A tyrosine near the start of the target's chain stands at the centre of a strand that the starting binder pairs with, backbone to backbone. The target is a cupin domain-containing protein from Bacillales, possibly a single domain of it, and the binder is an 88-residue minibinder. Every structure and binding outcome here is a computed prediction, not a measurement.

Target: MEIYRAYLQPNSTYYPEKHHHNTTELATIMSGTITININNESYILNQHDSISFSTDGTHSYANHTNDVVVLHIILKYEI

Starting binder: SSKPEPYRGVVSDSETELEVIKKHLKILYPNDEVNVYKVKIGDKTYLIVILKDEEGKIEIFIGEAEEIPDEEAIRRALEEGIVLLKLL

Here is the predicted structure of the unmutated complex.
């Protein structure tokens, strides 16, 4: 298990490194609005929203706004 | 696996960071009892997660949490893109 507090610069995109297979990622937006791409599908999350997904494919975090985005990221490794 | 589905309004501004983390962990471990503690030993801070499953099996995670810098320090660090602070 890993837990991060993340800050993402305006007008930027973060590409996480690949995790082990059988990893679940949970993102929760603490401030701002983020666009998360998961396997070529885009999800827009506002403050206080969460999304849980498998990291077997690709994903990215994009801040298309002029504000800093603050979020928590939790990684659950399955056996 | 199935398509992910967002959870709207999971947390609020009135919740502490530990309460927020506990709610996040309840999403990932919905059938577990979840307890989260922050312990300061000297000038270091540790996050402790205790999970108890339906059979009473206990799992414990401990890590040294990075300090959350003040707003000015975050802005300076963000000139490089992203800041990731490991809490556990």
């Amino acid at each position: 298990m890993e837990i991060y507090r993340a800050y993402l610069q305006p007008n930027s995109t973060y590409y996480p490194e690949k995790h082990h297979h059988n990893t679940t990622e949970l993102a929760t937006i603490m401030s701002g609005t983020i666009t998360i791409n998961i396997n070529n599908e885009s999800y827009i999350l506002n403050q206080h929203d969460s999304i849980s997904f498998s990291t077997d494919g690709t994903h990215s975090y994009a801040n298309h706004t002029n504000d800093v985005v603050v979020l928590h990221i939790i990684l659950k490794y399955e056996i | 696996s199935s398509k992910p589905e967002p959870y709207r309004g999971v947390v609020s501004d009135s919740e502490t960071e530990l309460e927020v983390i506990k709610k996040h962990l309840k999403i990932l471990y919905p059938n577990d009892e979840v307890n989260v503690y922050k312990v300061k030993i000297g000038d270091k801070t540790y996050l402790i997660v205790i999970l108890k499953d339906e059979e009473g099996k206990i799992e414990i995670f401990i890590g040294e949490a990075e300090e959350i810098p003040d707003e000015e320090a975050i802005r300076r660090a963000l000139e490089e893109g992203i800041v990731l602070l490991k809490l556990l």

That tyrosine is target Y7. The binder's last strand runs alongside it, the first helix lies across target L26, T28, H72 and I74, and an early segment follows target H48 to S50. Each variant makes swaps in the binder and is compared with the reference, the best design so far.

Binder Y29, in the loop after the first helix, rests against target M1 and K76. What is the binding outcome of Y29F?

Prediction: A large improvement, and this variant becomes the reference. F29 keeps the same partners, while binder E17 now reaches target H72 and binder I21 meets target I3. Shedding the hydroxyl may suit the greasy methionine and lysine stem, letting the helix settle.

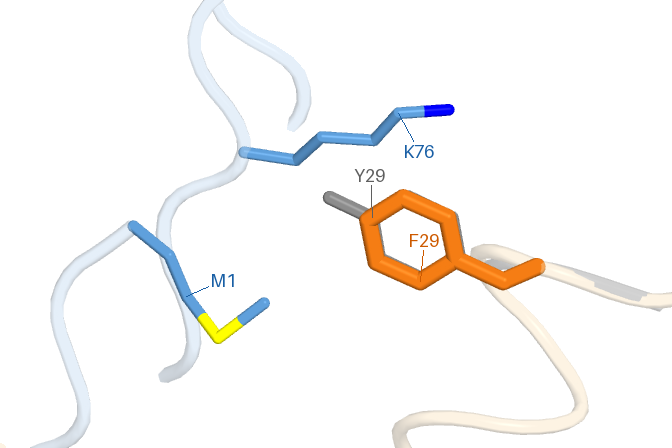
Y29F beside target M1 and K76, with the old side chain gray, the new one orange and target residues blue. Only one of the repeated predictions is pictured each time, with dashes for its possible hydrogen bonds; the text counts only contacts that most of the models share.

Binder F29 lies against target M1 and K76. If you tried F29D, what would you anticipate?

Prediction: A steep decline, with no reliable bound arrangement. Aspartate might seem a match for the lysine, but a short, charged group probably cannot replace the ring's nonpolar surface.

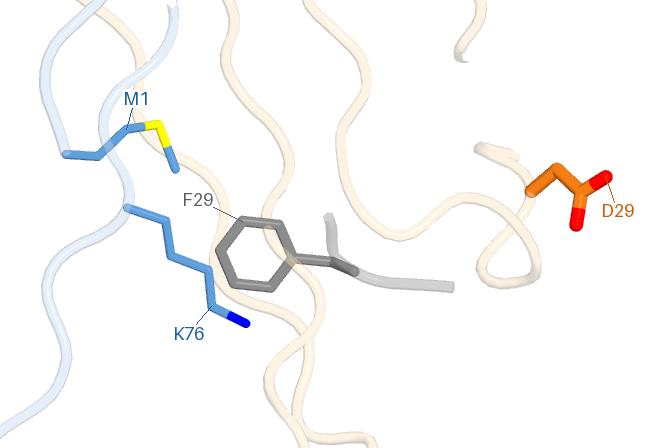
F29D laid onto the earlier design's pose, near target M1 and K76.

Binder E17, on the first helix, forms a salt bridge with target R5 and a hydrogen bond with target H72. Binder I74, on the second helix, touches target Y7. How do E17Q and I74L together affect recognition?

Prediction: Recognition suffers badly. Q17 only grazes its old partners, L74 still meets the tyrosine, and binder F29 loses target M1. The missing charge could matter, but so could the reshaped side chain at 74.

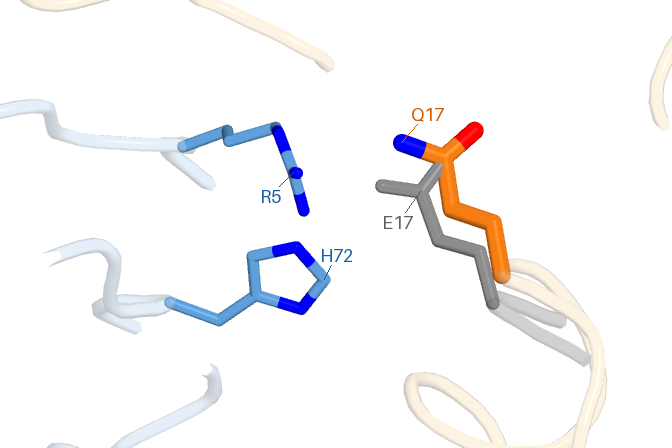
E17Q with target R5 and H72.

Binder L85, in the last strand, pairs its backbone with target R5 and leans on target Y7. Would combining L85I with E17Y, which replaces the glutamate bridging target R5 and H72, give a better binder?

Prediction: No, a much worse one. Y17 finds no lasting partner. I85 retains the leucine's contacts, though binder D70 and A73 lose target Y7. Either the ring at 17 or the altered branching at 85 might disturb the fit.

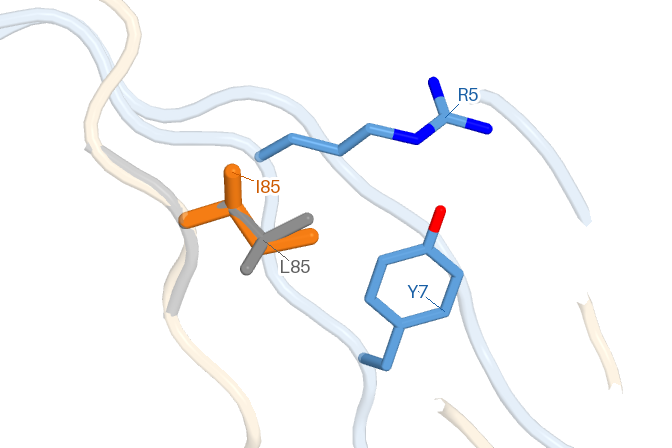
L85I with target R5 and Y7.

Binder R8, in a loop, forms a salt bridge with target D49 and bonds to the backbone of target I44. Binder L47, in the third strand, brushes target I3. Do R8F and L47P favour binding or disfavour it?

Prediction: They disfavour it. F8 touches the aspartate but makes neither polar link, and P47 has no stable target contact. Proline also removes a backbone hydrogen-bond donor from a strand, so both swaps are plausible causes.

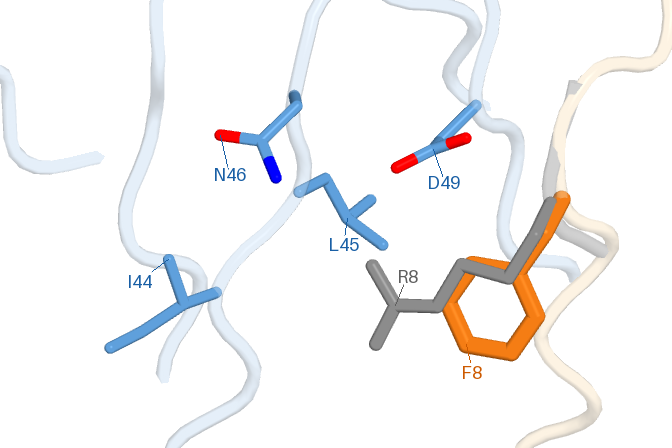
R8F with target I44, L45, N46 and D49.

Binder L78, on the second helix, touches target P10 and V68, and its backbone bonds to target Q9. Would you estimate that L78K improves, impairs or maintains binding?

Prediction: It likely maintains binding, and the reference stays. K78 loses the proline but keeps the valine and the backbone bond, suggesting that this spot can accommodate a charge.

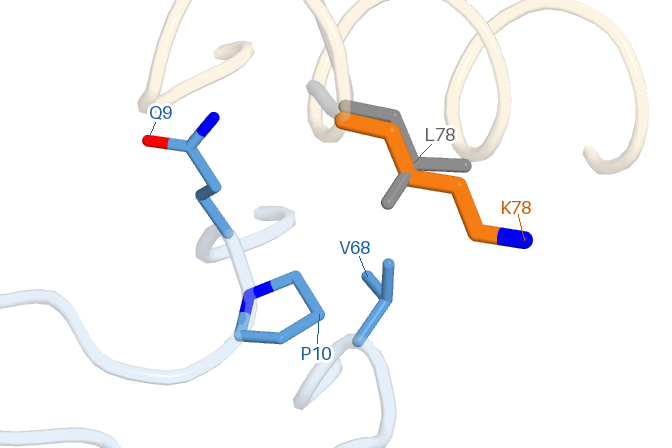
L78K with target Q9, P10 and V68.

L88, the binder's final residue, meets target I3 through both backbone and side chain. What is the binding outcome of L88Y?

Prediction: A large reduction. Y88 preserves both interactions, so local contacts do not explain it. Elsewhere, binder E17 loses target H72 and binder I21 loses target I3, hinting that the larger ring nudges the first helix.

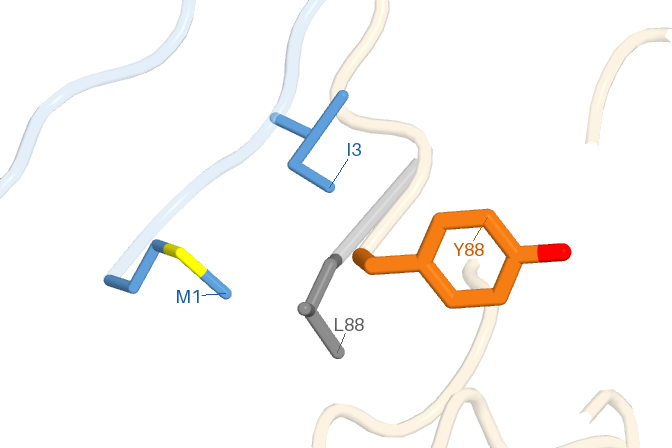
L88Y with target M1 and I3.

Binder L28, on the first helix, nestles against target L26, I74 and K76, with a backbone bond to the lysine. Binder D70, on the second helix, hydrogen-bonds to target Y7. What would you anticipate from L28F with D70N?

Prediction: A sharp decline. F28 spreads onto target T24 and E25 but loses the backbone bond, and binder F29 leaves target M1. N70 no longer holds the tyrosine, nor do binder A73 and I74. The ring may be too bulky, although the swaps cannot be judged separately.

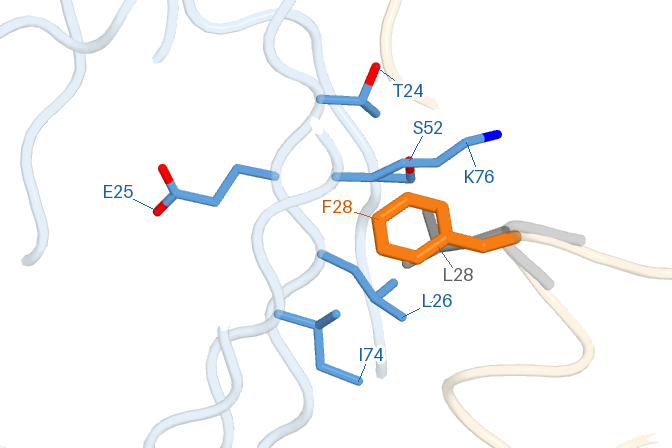
L28F with target T24, E25, L26, S52, I74 and K76.

Binder V49, in the third strand, skims target M1 and I3. Binder L87, in the last strand, covers target I3, Y4 and R5. How do V49A and L87A affect recognition?

Prediction: Recognition suffers greatly. A49 falls out of steady contact, and A87 keeps only target I3, including the backbone pairing. Binder E17 also loses its salt bridge. Shrinking both side chains probably leaves gaps at the interface or within the binder.

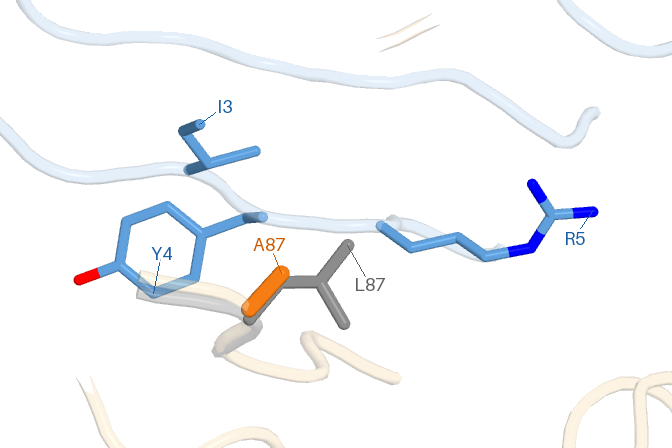
L87A with target I3, Y4 and R5.

Binder S12 sits in a loop, just brushing target H48. Would ordering S12Q give you a better binder?

Prediction: No, an equivalent one, so the swap is not kept. Q12 has no consistent partner. Binder V11 gains a backbone bond to target H48 while binder D13 loses its bond to target Q47. Position 12 seems to contribute little itself.

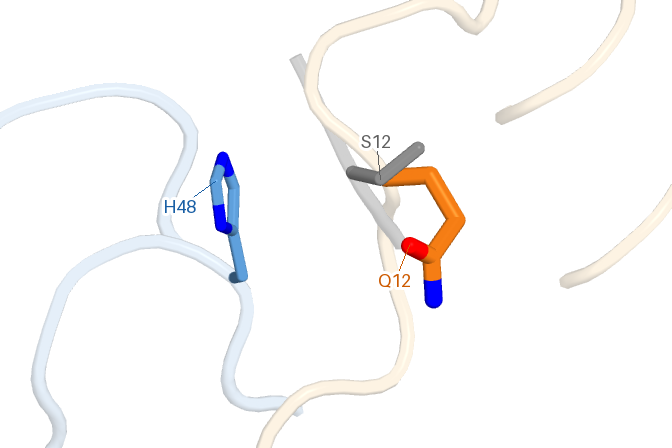
S12Q near target H48.

Binder S12 skims target H48, and binder D70 hydrogen-bonds to target Y7. Do S12D and D70Y favour binding or disfavour it?

Prediction: Neither, it seems, and the reference is unchanged. D12 remains peripheral, while Y70 lies against the target tyrosine. Ring packing may substitute for the hydrogen bond, which appears dispensable here.

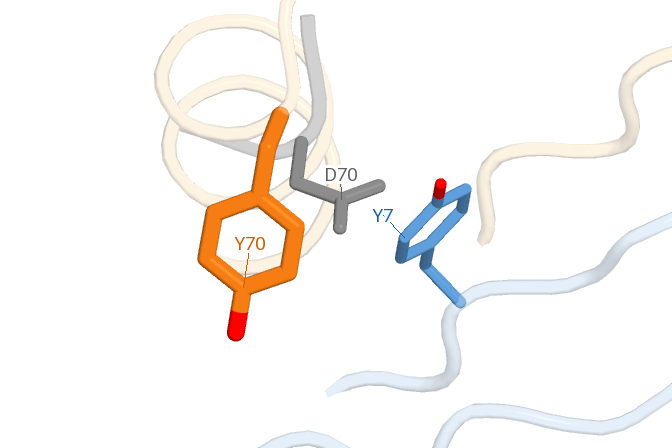
D70Y with target Y7.

On the first helix, binder H24 touches target L26, T28 and I74 and hydrogen-bonds to the threonine. Binder L28 meets target L26, I74 and K76. Would you estimate that H24Y with L28F improves, impairs or maintains binding?

Prediction: It likely impairs binding severely. Y24 bonds to target H72 instead of T28, F28 again trades its backbone bond for a wider footprint, and the second helix loses contacts with target Y7. Both variants containing L28F fare badly, which suggests crowding without isolating that swap.

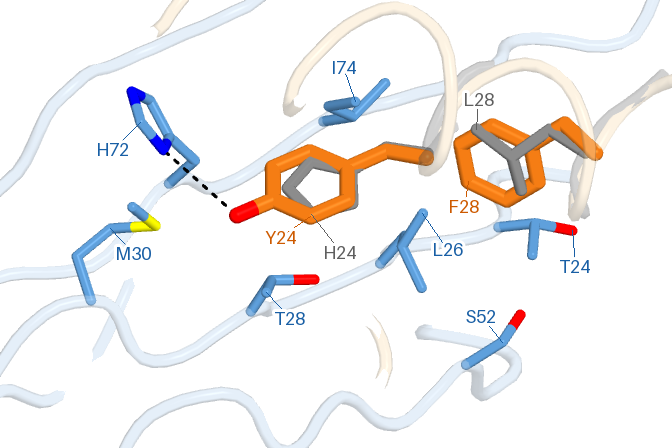
L28F and H24Y with target T24, L26, T28, M30, S52, H72 and I74.

Binder E5, in the first strand, grazes target I51, while binder H24 bonds to target T28 between target L26 and I74. What is the binding outcome of E5R with H24E?

Prediction: An improvement, and both swaps enter the reference. Binder R5 pairs its backbone with target S52. E24 keeps the histidine's contacts and adds a hydrogen bond to target H72. A carboxylate may suit the neighbouring threonine and histidine, but the extended strand pairing could equally explain the gain.

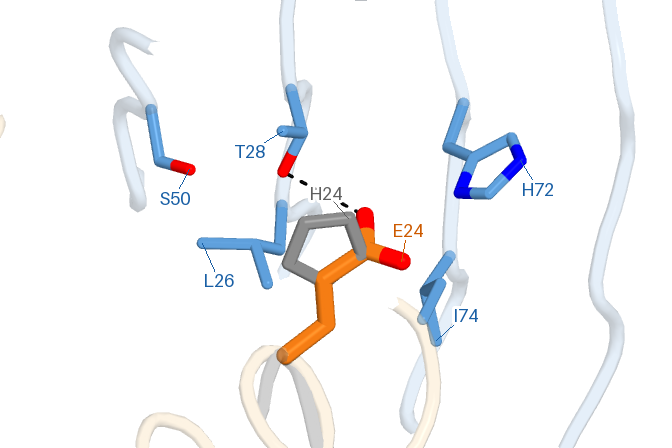
H24E with target L26, T28, S50, H72 and I74.

Binder G81, in the loop before the last strand, pairs its backbone with target Q9. If you tried G81R, what would you anticipate?

Prediction: Essentially no change, so glycine stays. R81 keeps the pairing and reaches target T13, while binder I82 loses target L8. The backbone probably does the useful work here.

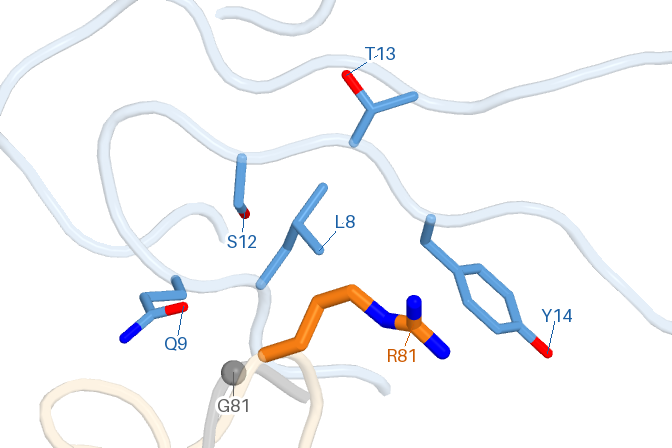
G81R with target L8, Q9, S12, T13 and Y14.

Binder E17 still links to target R5 and H72. How does E17M affect recognition?

Prediction: Recognition looks much the same, and the swap is not adopted. M17 loses the salt bridge and only brushes the histidine, so the charge is not essential in this reference. The earlier losses with E17Q and E17Y may reflect their companion swaps, or the absence of binder E24, which now also bonds to target H72.

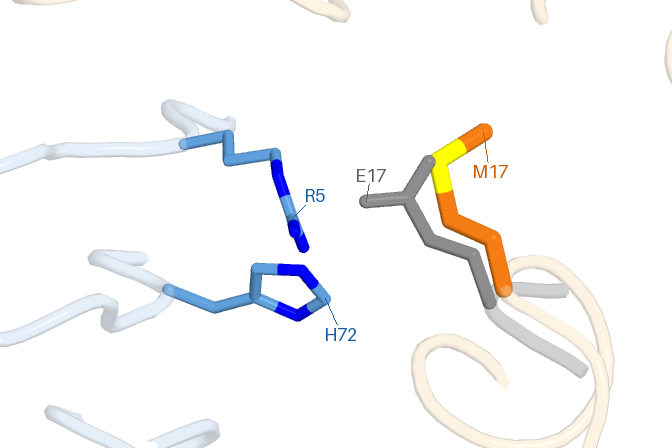
E17M with target R5 and H72.

Binder E24 bonds to target T28 and H72, and binder F29 rests on target M1 and K76. Would ordering E24R with F29Q give you a better binder?

Prediction: No, a far worse one. Neither new residue holds a steady contact, and the binder's early loop loses bonds to target Q47, H48 and D49. The binder appears to shift, plausibly because both the carboxylate and the nonpolar ring are gone.

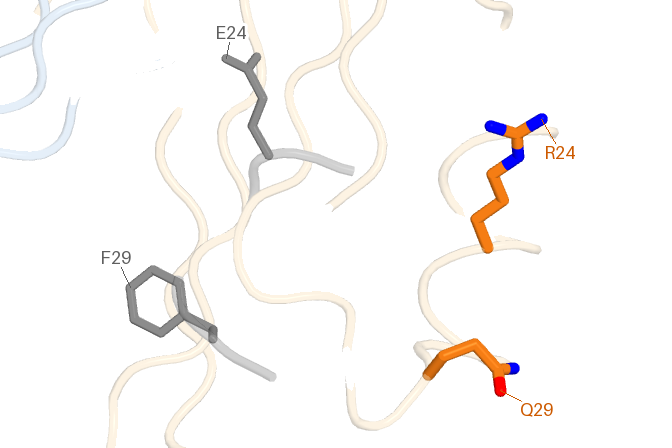
E24R and F29Q, with the old binder laid onto the new pose and no target residue close enough to draw.

Binder L78 touches target P10 and V68 and makes a backbone bond to target Q9. Does L78N favour binding or disfavour it?

Prediction: Neither, it seems, and leucine stays. N78 retains only the backbone bond. Together with L78K, this suggests that the side chain's packing adds little.

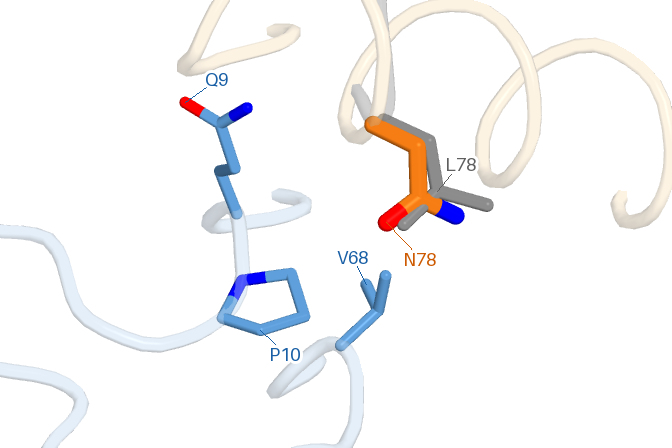
L78N with target Q9, P10 and V68.

The best design overall carries Y29F, E5R and H24E. It is predicted to bind far better than the start, with a confidently modelled interface.

Final binder: SSKPRPYRGVVSDSETELEVIKKELKILFPNDEVNVYKVKIGDKTYLIVILKDEEGKIEIFIGEAEEIPDEEAIRRALEEGIVLLKLL

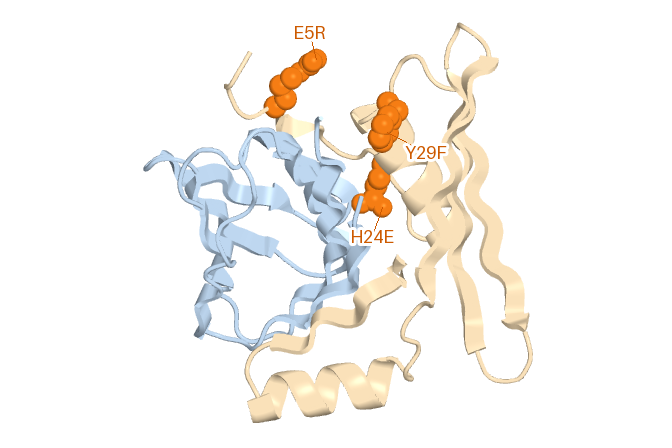
The final complex, with the target pale blue, the binder pale orange and side chains that differ from the start as orange spheres.

The predictions favour a binder that pairs backbones along two stretches of this target, I3 to Q9 and H48 to S52, and lays a helix across target L26, T28, H72 and I74. The clearest side-chain preference is at binder position 29, where phenylalanine against target M1 and K76 beats both tyrosine and aspartate. Leucine at binder 88, beside target I3, is clearly preferred to tyrosine.

Evidence from paired swaps is less direct. It favours binder E24 facing target T28 and H72, together with binder R5, and supports keeping binder R8 at target D49 and leucines at binder 28 and 87. Binder positions 12, 78 and 81 tolerate the substitutions tried, as does 70 with tyrosine alongside S12D, and 17 with methionine in the final background. The predictions argue against polar residues at 29, and more tentatively against larger rings at 24 and 28, arginine at 24, proline in the third strand, and trimming 49 and 87 to alanine.